Side-chain swaps in a nanobody directed at a Bartonella Gp37 family protein

The target is a Gp37 family protein from Bartonella, possibly a single domain of it, with this sequence: MTDLPPEKCGTVSGKDENKKPDMLTRIEDAIIKTLKAQLPQELNRVESFDENVENYDFPQGDGGAVFTLYAGSTYEAGDDKPTTAYATRRTLRWQLFILVRSLNGKNGGLISAHEAVEAVRKTLQGQSVVGATPFQIISDKLDARIDGGWRWVMEFSHHIPSIAEIRRDTGHNPYPIDQGNKPIGEF

The binder is a nanobody (VHH), which starts from this sequence: QVQLQESGGGLVQAGGSLRLSCAASGRTNSPLAMGWFRQAPGKEREFVAAITTITYRTNYADSVKGRFTISRDNAKNTVYLQMNSLKPEDTAVYYCAALALDYDGDYEDYWGQGTQVTVSS

This is the structural model for those sequences.
């Protein structure tokens, strides 16, 4: 039902340039939107990881869930070139916690753990969001038995540039970021 | 930007069949989902069918379930709507639609120009 909303206008609401969410928030939201658009109805709860995760209940009915977590970044170390002080390659890591009620789907479960893991892999592996490089799968594993089911964790990574901010009153930017060569963006 | 090209509409007798096609083109991103809406004269546009472009999950309006089948070409951004057992109440302009993420990561809808389907009694 949420795959192709009827009558949904494709307009992004009016833009407040000073209220744009940070890049991590935008990427996480895009991950969630991408998953919601592709995953089976049996994975009917897709949200950012909540600090109260140990108190999470499964959705009502037989549904499962996916929770996203920003798991950190690494930044390429500087070298002897001055330009790396202003721009480095940033590798982001994301963990997705997948909650299902059944390992094999035969005993009351609507979706098996294997089906859920494969659906998430197919959806994100190779996908790009918000101008970042395509996601690379790092790992998946059974994480825990939980009350009411099972939790799996998948980890993905991708890259964005890490660009120094403008620091001078003249507004001078030593590394112009709008050269029109961004991967998917348009300027 | 995604551009949608529809084909396959026309006139058919009740009980007959038609197959609609919609090809999506664009260099930025593949759509997340594609589907069909329809609008009869004097009525609101209504959902008909949709398919997800990666996982191929389908969803149908109750009024067409069992008669219409949506499918996608594995190698292309093209979706098909096979319409069987057509009834006069299926007469409408059929619009292809696609859902994608824009550059900021927000949902954006794309629409075709529409193709007329007319089912005669």
């Amino acid at each position: 039902m949420t795959d192709l909303p009827p009558e949904k206008c494709g307009t992004v609401s009016g833009k407040d340039e000073n209220k744009k969410p940070d890049m991590l928030t935008r990427i996480e939201d895009a991950i969630i939107k991408t998953l919601k658009a592709q995953l089976p109805q049996e994975l009917n709860r897709v949200e950012s990881f909540d600090e109260n995760v140990e108190n999470y209940d499964f959705p009502q009915g037989d549904g499962g869930a996916v929770f996203t977590l920003y798991a950190g970044s690494t930044y390429e170390a500087g070298d002897d070139k001055p330009t790396t002080a202003y721009a480095t390659r940033r590798t982001l890591r994301w963990q997705l916690f997948i909650l299902v009620r059944s390992l094999n789907g035969k005993n009351g479960g609507l979706i098996s753990a294997h089906e859920a893991v494969e659906a998430v892999r197919k959806t994100l592996q190779g996908q790009s969001v918000v101008g970042a490089t395509p996601f690379q799968i790092i790992s998946d594993k059974l994480d825990a038995r939980i009350d009411g089911g099972w939790r799996w964790v998948m980890e993905f990574s991708h890259h964005i540039p890490s660009i120094a901010e403008i620091r001078r009153d003249t507004g001078h930017n030593p590394y112009p970021i709008d050269q029109g060569n961004k991967p998917i963006g348009e300027f | 930007q995604v551009q949608l090209q529809e084909s396959g509409g026309g006139l058919v007798q009740a009980g007959g069949s038609l197959r609609l096609s919609c090809a999506a083109s664009g260099r930025t991103n593949s759509p997340l989902a594609m589907g069909w809406f329809r609008q009869a004269p004097g009525k609101e546009r209504e959902f008909v069918a949709a398919i997800t472009t990666i996982t191929y999950r389908t969803n149908y309006a109750d009024s067409v379930k069992g008669r219409f089948t949506i499918s996608r070409d594995n190698a292309k951004n093209t979706v098909y709507l096979q319409m069987n057992s057509l009834k006069p109440e299926d007469t409408a302009v059929y619009y292809c639609a696609a859902l994608a993420l824009d550059y900021d990561g927000d949902y954006e809808d794309y629409w075709g120009q529409g193709t007329q389907v007319t089912v005669s009694s």

The site on the target combines helical residues, including R26, A30, K33, T34, A37, Q38 and K122, with loop residues such as L4, P5, K20 and P40. Numbering is sequential along each chain and follows no antibody scheme. All structures and outcomes here are computed, and none is measured. Each variant is made from, and compared with, the best design so far, called the baseline.

1. The sequence containing Y107K is predicted to bind the target more loosely. In CDR3, Y107 rests against target K8 and K33 and hydrogen-bonds to the K33 backbone. The lysine variant cannot be placed reliably, so the cause is an inference: a flexible, charged chain probably fails to reproduce the fit of tyrosine.

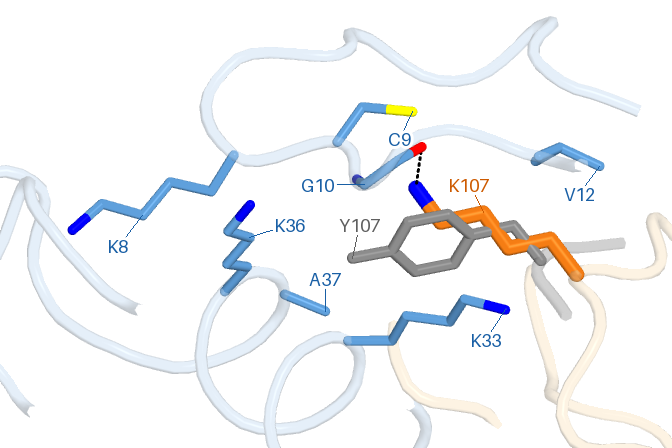
Y107K is shown near target K8, K33, K36 and A37, with the old side chain in gray, the new one in orange and target residues in blue. Only one of the repeated predictions is pictured each time, with dashes for its possible hydrogen bonds; only those that persist from model to model count as bonds in the text.

2. N29R against the baseline is predicted to be equivalent. In CDR1, asparagine only grazes target S128, whereas the longer arginine hydrogen-bonds to its backbone. This bond brings no evident benefit, and the swap is not kept.

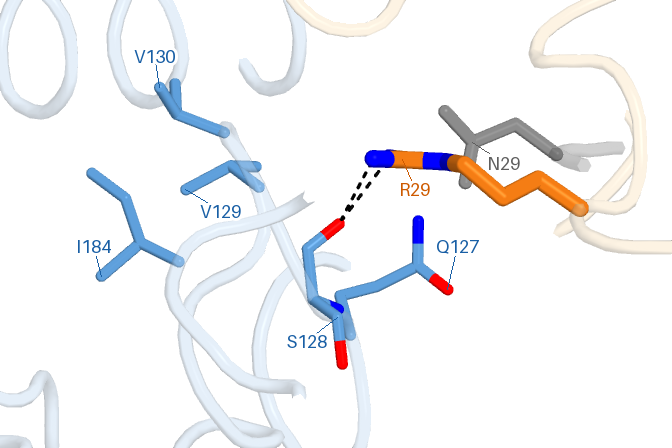
N29R is shown with target Q127, S128, V129 and V130.

3. With T28D, the computed interface shows no real change. Neither threonine nor aspartate makes lasting contact with the target from this CDR1 position, which may be why the added charge matters little. T28 stays.

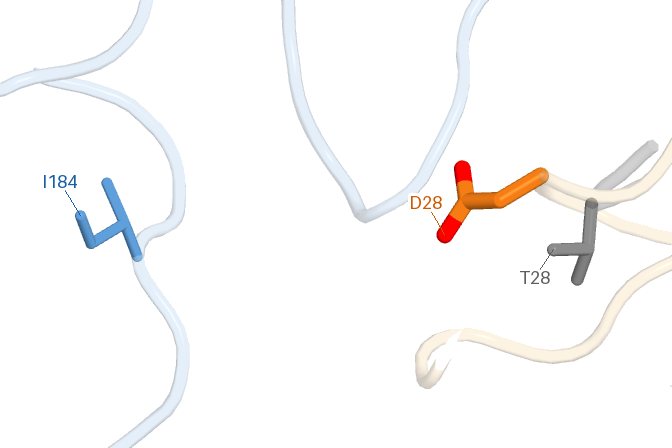
T28D is shown with target I184.

4. The model indicates that D104Q leaves the interface about as strong as before. The CDR3 aspartate forms salt bridges with target K20 and R26. Neutral glutamine merely brushes these residues and V130, and the binder shifts position. The salt bridges therefore appear dispensable, although the baseline retains D104.

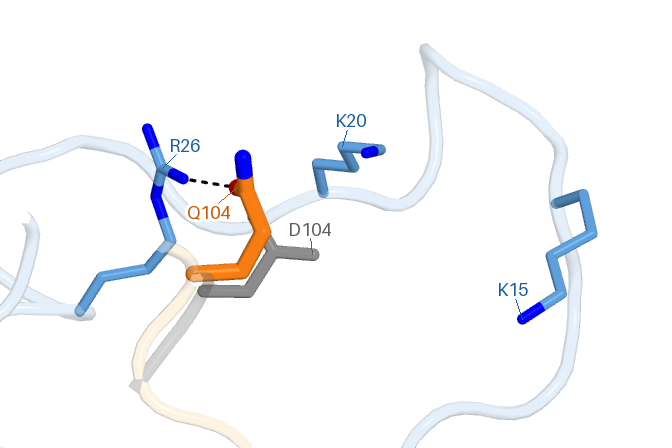
D104Q is shown with target K15, K20 and R26.

5. The sequence containing M34V is expected to bind about as tightly as the baseline. Neither side chain engages the target steadily from this CDR1 position. Binder L99 gains packing against target L4, but with no overall advantage the swap is set aside.

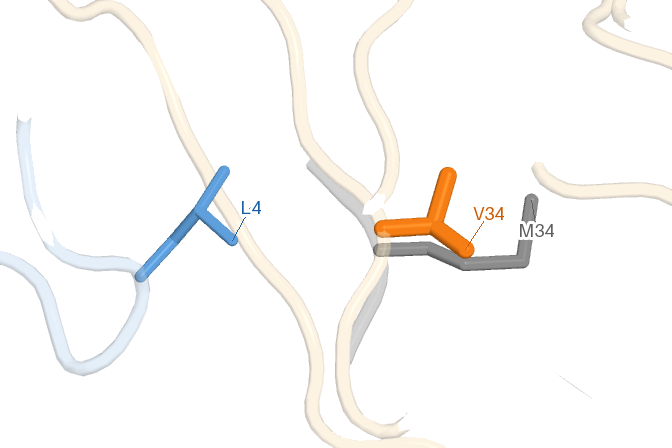
M34V is shown with target L4.

6. L101Y against the baseline is predicted to be far weaker. The CDR3 leucine lies against target A30 and K33 on a helix, and the tyrosine variant has no dependable binding arrangement. Its larger, rigid ring plausibly cannot fit where leucine meets the helix surface.

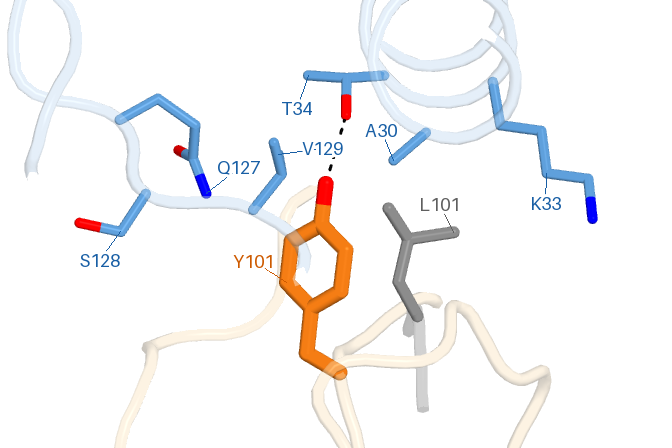
L101Y is shown with target A30, K33, T34 and V129.

7. With R57Y, computed binding improves on the baseline. The CDR2 arginine contacts target P40 and hydrogen-bonds to the L39 backbone. Tyrosine packs against L39 and P40 and hydrogen-bonds to target E115, suggesting that its ring suits the nonpolar loop residues while its hydroxyl reaches the acid. The binder moves, and its I54 loses contact with target T123. R57Y is carried forward.

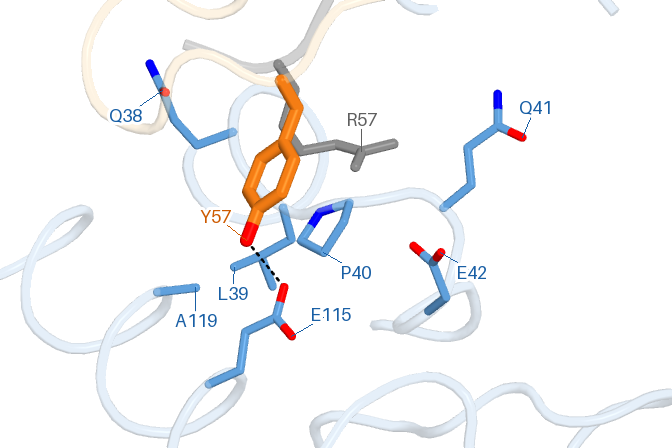
R57Y is shown with target L39, P40, E115 and A119.

8. The model indicates that Y107E weakens the interface. In the new baseline, Y107 packs against target E7 and K33 and still bonds to the K33 backbone. Glutamate keeps only the K33 packing. Since either charge fares worse here, loss of the tyrosine is a likelier cause than the sign of the charge.

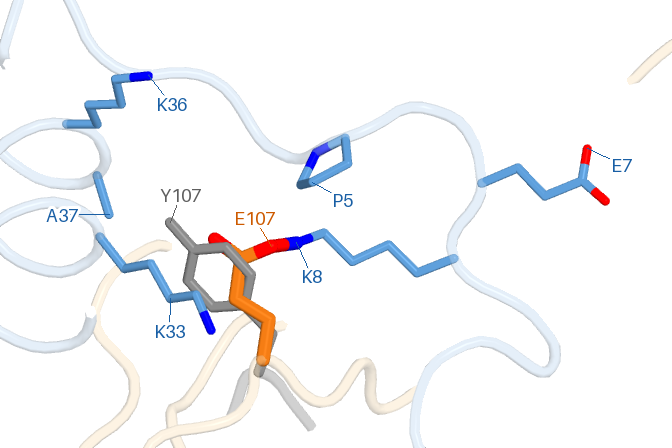
Y107E is shown with target E7, K8, K33 and K36.

9. The sequence containing L99Y is predicted to bind far more loosely. L99 in CDR3 sits against target P5, a natural pairing of nonpolar side chains. No trustworthy placement emerges for the variant, so crowding by tyrosine is only a possible explanation.

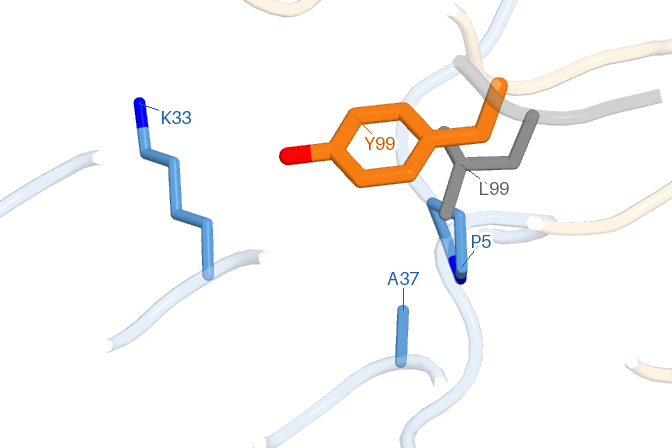
L99Y is shown with target P5, K33 and A37.

10. A33K against the baseline is predicted to be far stronger. The binder's CDR1 alanine scarcely reaches target L4 and A37, whereas lysine packs against A37 and the nanobody repositions. The hydrocarbon part of lysine may fill space that alanine leaves open, although this contact alone hardly explains so large a gain. A33K joins R57Y in the baseline.

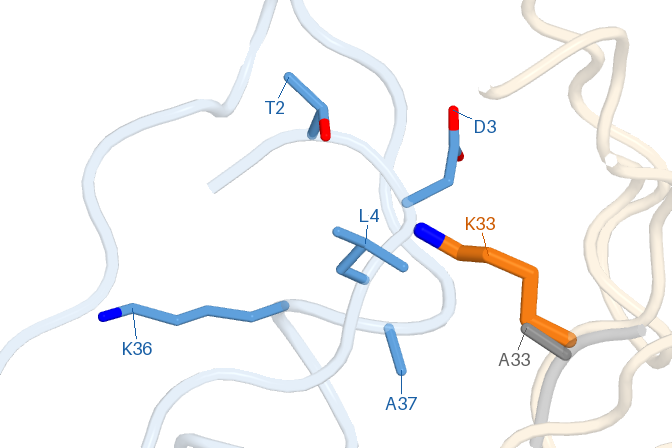
A33K is shown with target D3, L4, K36 and A37.

11. With D104Y, computed binding is essentially unchanged. The salt bridge to target R26 gives way to glancing contact with R26 and V130. As with glutamine, removing the charge seems to cost little, and the ring finds no firm packing. The swap is not adopted.

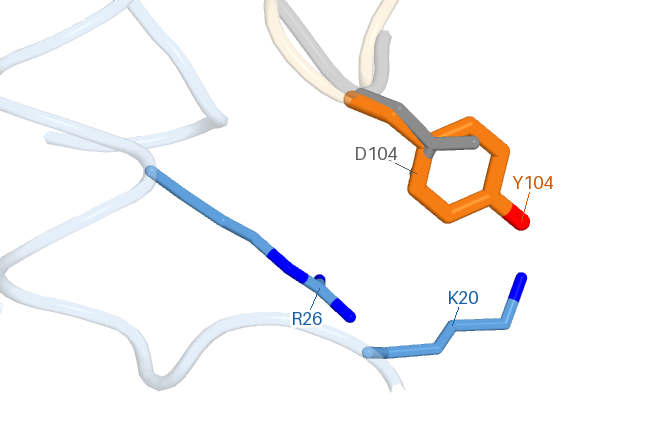
D104Y is shown with target K20 and R26.

12. The model indicates that L99Y, now made alongside the retained A33K, greatly weakens the interface. Leucine packs against target P5, while tyrosine makes only marginal contact despite its size. The repeated loss suggests that shape matters more here than added bulk.

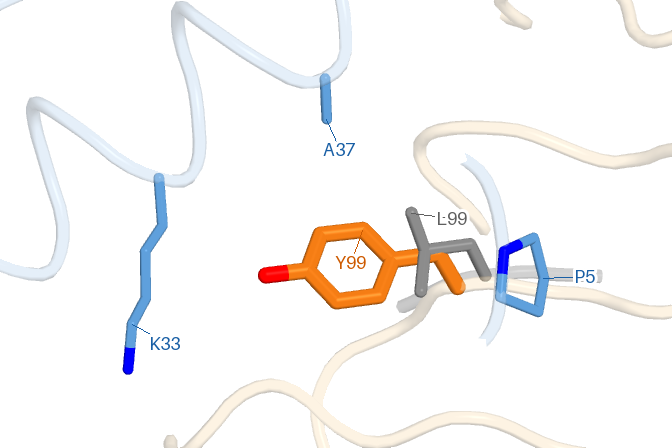
L99Y is drawn beside target P5, K33 and A37.

13. The sequence containing I54V is expected to bind with much the same tightness. Both CDR2 residues pack against target Q38 and K122 and hydrogen-bond to Q38 through their own backbone. The extra carbon of isoleucine thus appears unnecessary, but I54 remains.

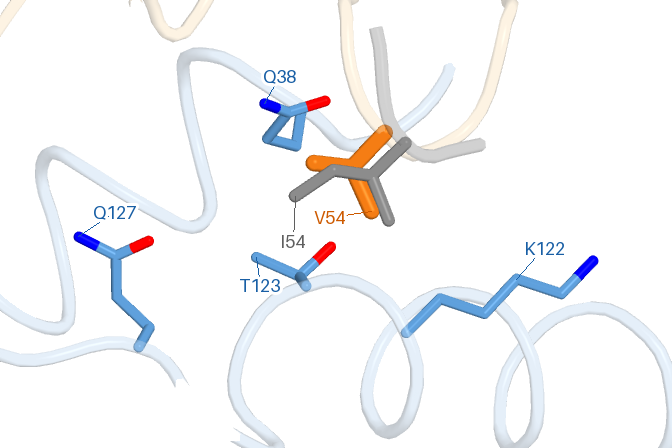
I54V is shown with target Q38, K122 and T123.

14. Y107G against the baseline is predicted to be weaker. Tyrosine's packing and hydrogen bond at target K33 dwindle to a faint contact. The binder also shifts, and its L101 no longer packs against target A30. The tyrosine may therefore help hold CDR3 against the helix in a way that flexible glycine cannot.

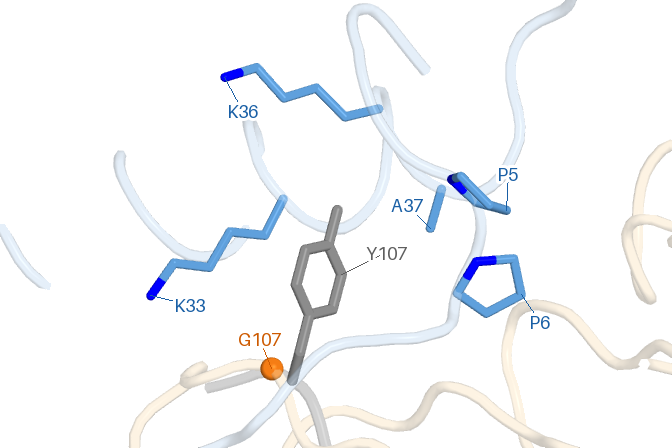
Y107G is shown with target P5, K33, K36 and A37.

15. With T53P, computed binding falls far below the baseline. T53 in CDR2 hydrogen-bonds to target Q38, and the position of the proline variant on the target is uncertain. Proline lacks both a hydroxyl and a backbone amide hydrogen, and it restricts the backbone. It may thus remove this bond and distort the neighbouring residues that also hold Q38.

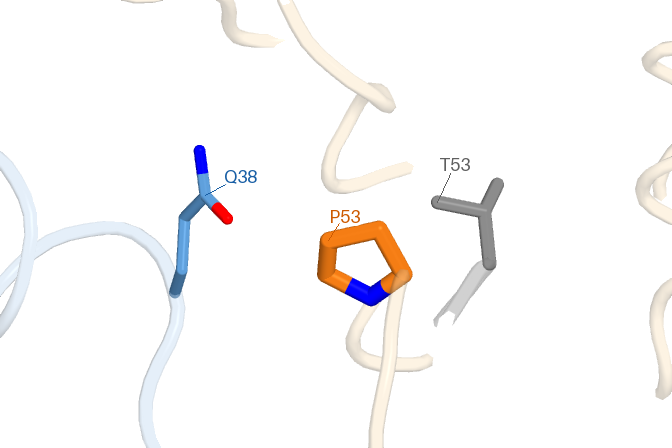
T53P is shown with target Q38.

16. The model indicates that N59D leaves the interface intact, with no clear gain. The CDR2 asparagine has no persistent target contact, and aspartate only skims target Q41. The position appears peripheral, and N59 is retained.

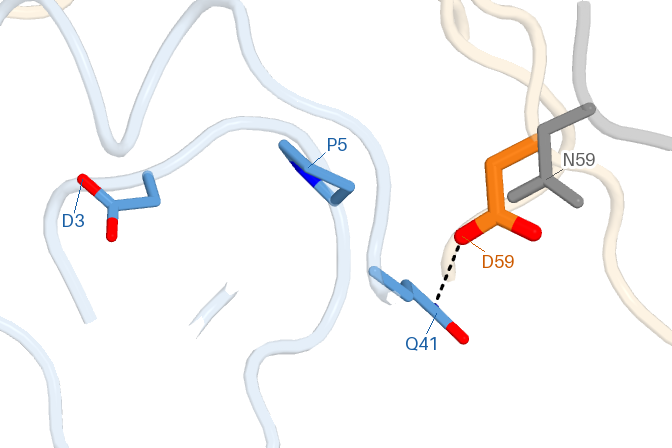
N59D is shown with target D3, P5 and Q41.

The best design overall is A33K + R57Y, which has a confidently modelled interface and is predicted to bind far better than the starting nanobody. Its sequence is: QVQLQESGGGLVQAGGSLRLSCAASGRTNSPLKMGWFRQAPGKEREFVAAITTITYYTNYADSVKGRFTISRDNAKNTVYLQMNSLKPEDTAVYYCAALALDYDGDYEDYWGQGTQVTVSS

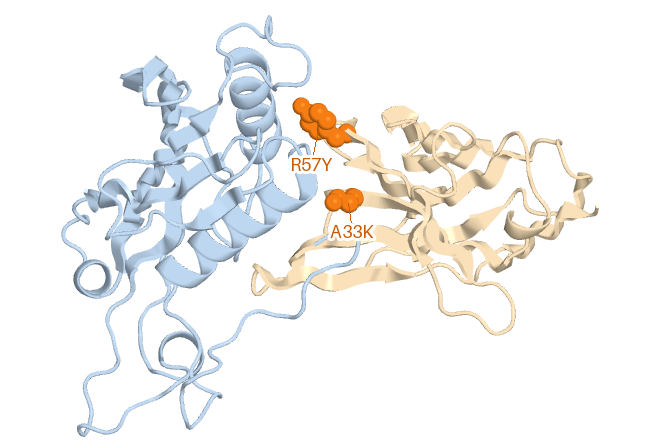
The final complex is shown with the target in pale blue, the binder in pale orange and the side chains from A33K + R57Y as orange spheres.

The predictions favor a binder that fits closely along the target's helical surface from A30 to Q38. Target Q38 is the focus, held by binder L32 and by the CDR2 stretch from T52 to T55, in large part through backbone hydrogen bonds. Within that stretch, threonine is strongly preferred to proline at 53, while isoleucine or valine serves at 54. The favored additions are lysine at binder position 33, long enough to pack against target A37, and tyrosine at 57, which in the final model lies against target P40 and A119 and bonds to E115.

In CDR3, the predictions favor leucine at 99 against target P5, leucine at 101 against target A30 and K33, and tyrosine at 107 against that same lysine. Binder D106 also forms a salt bridge with target K33, although no variant tests its worth. The predictions argue against tyrosine at 99 or 101 and against a charged residue or glycine at 107. The swaps tried at binder positions 28, 29, 34, 59 and 104 make little computed difference, so a well-fitted centre appears to matter more than polar contacts at the edge.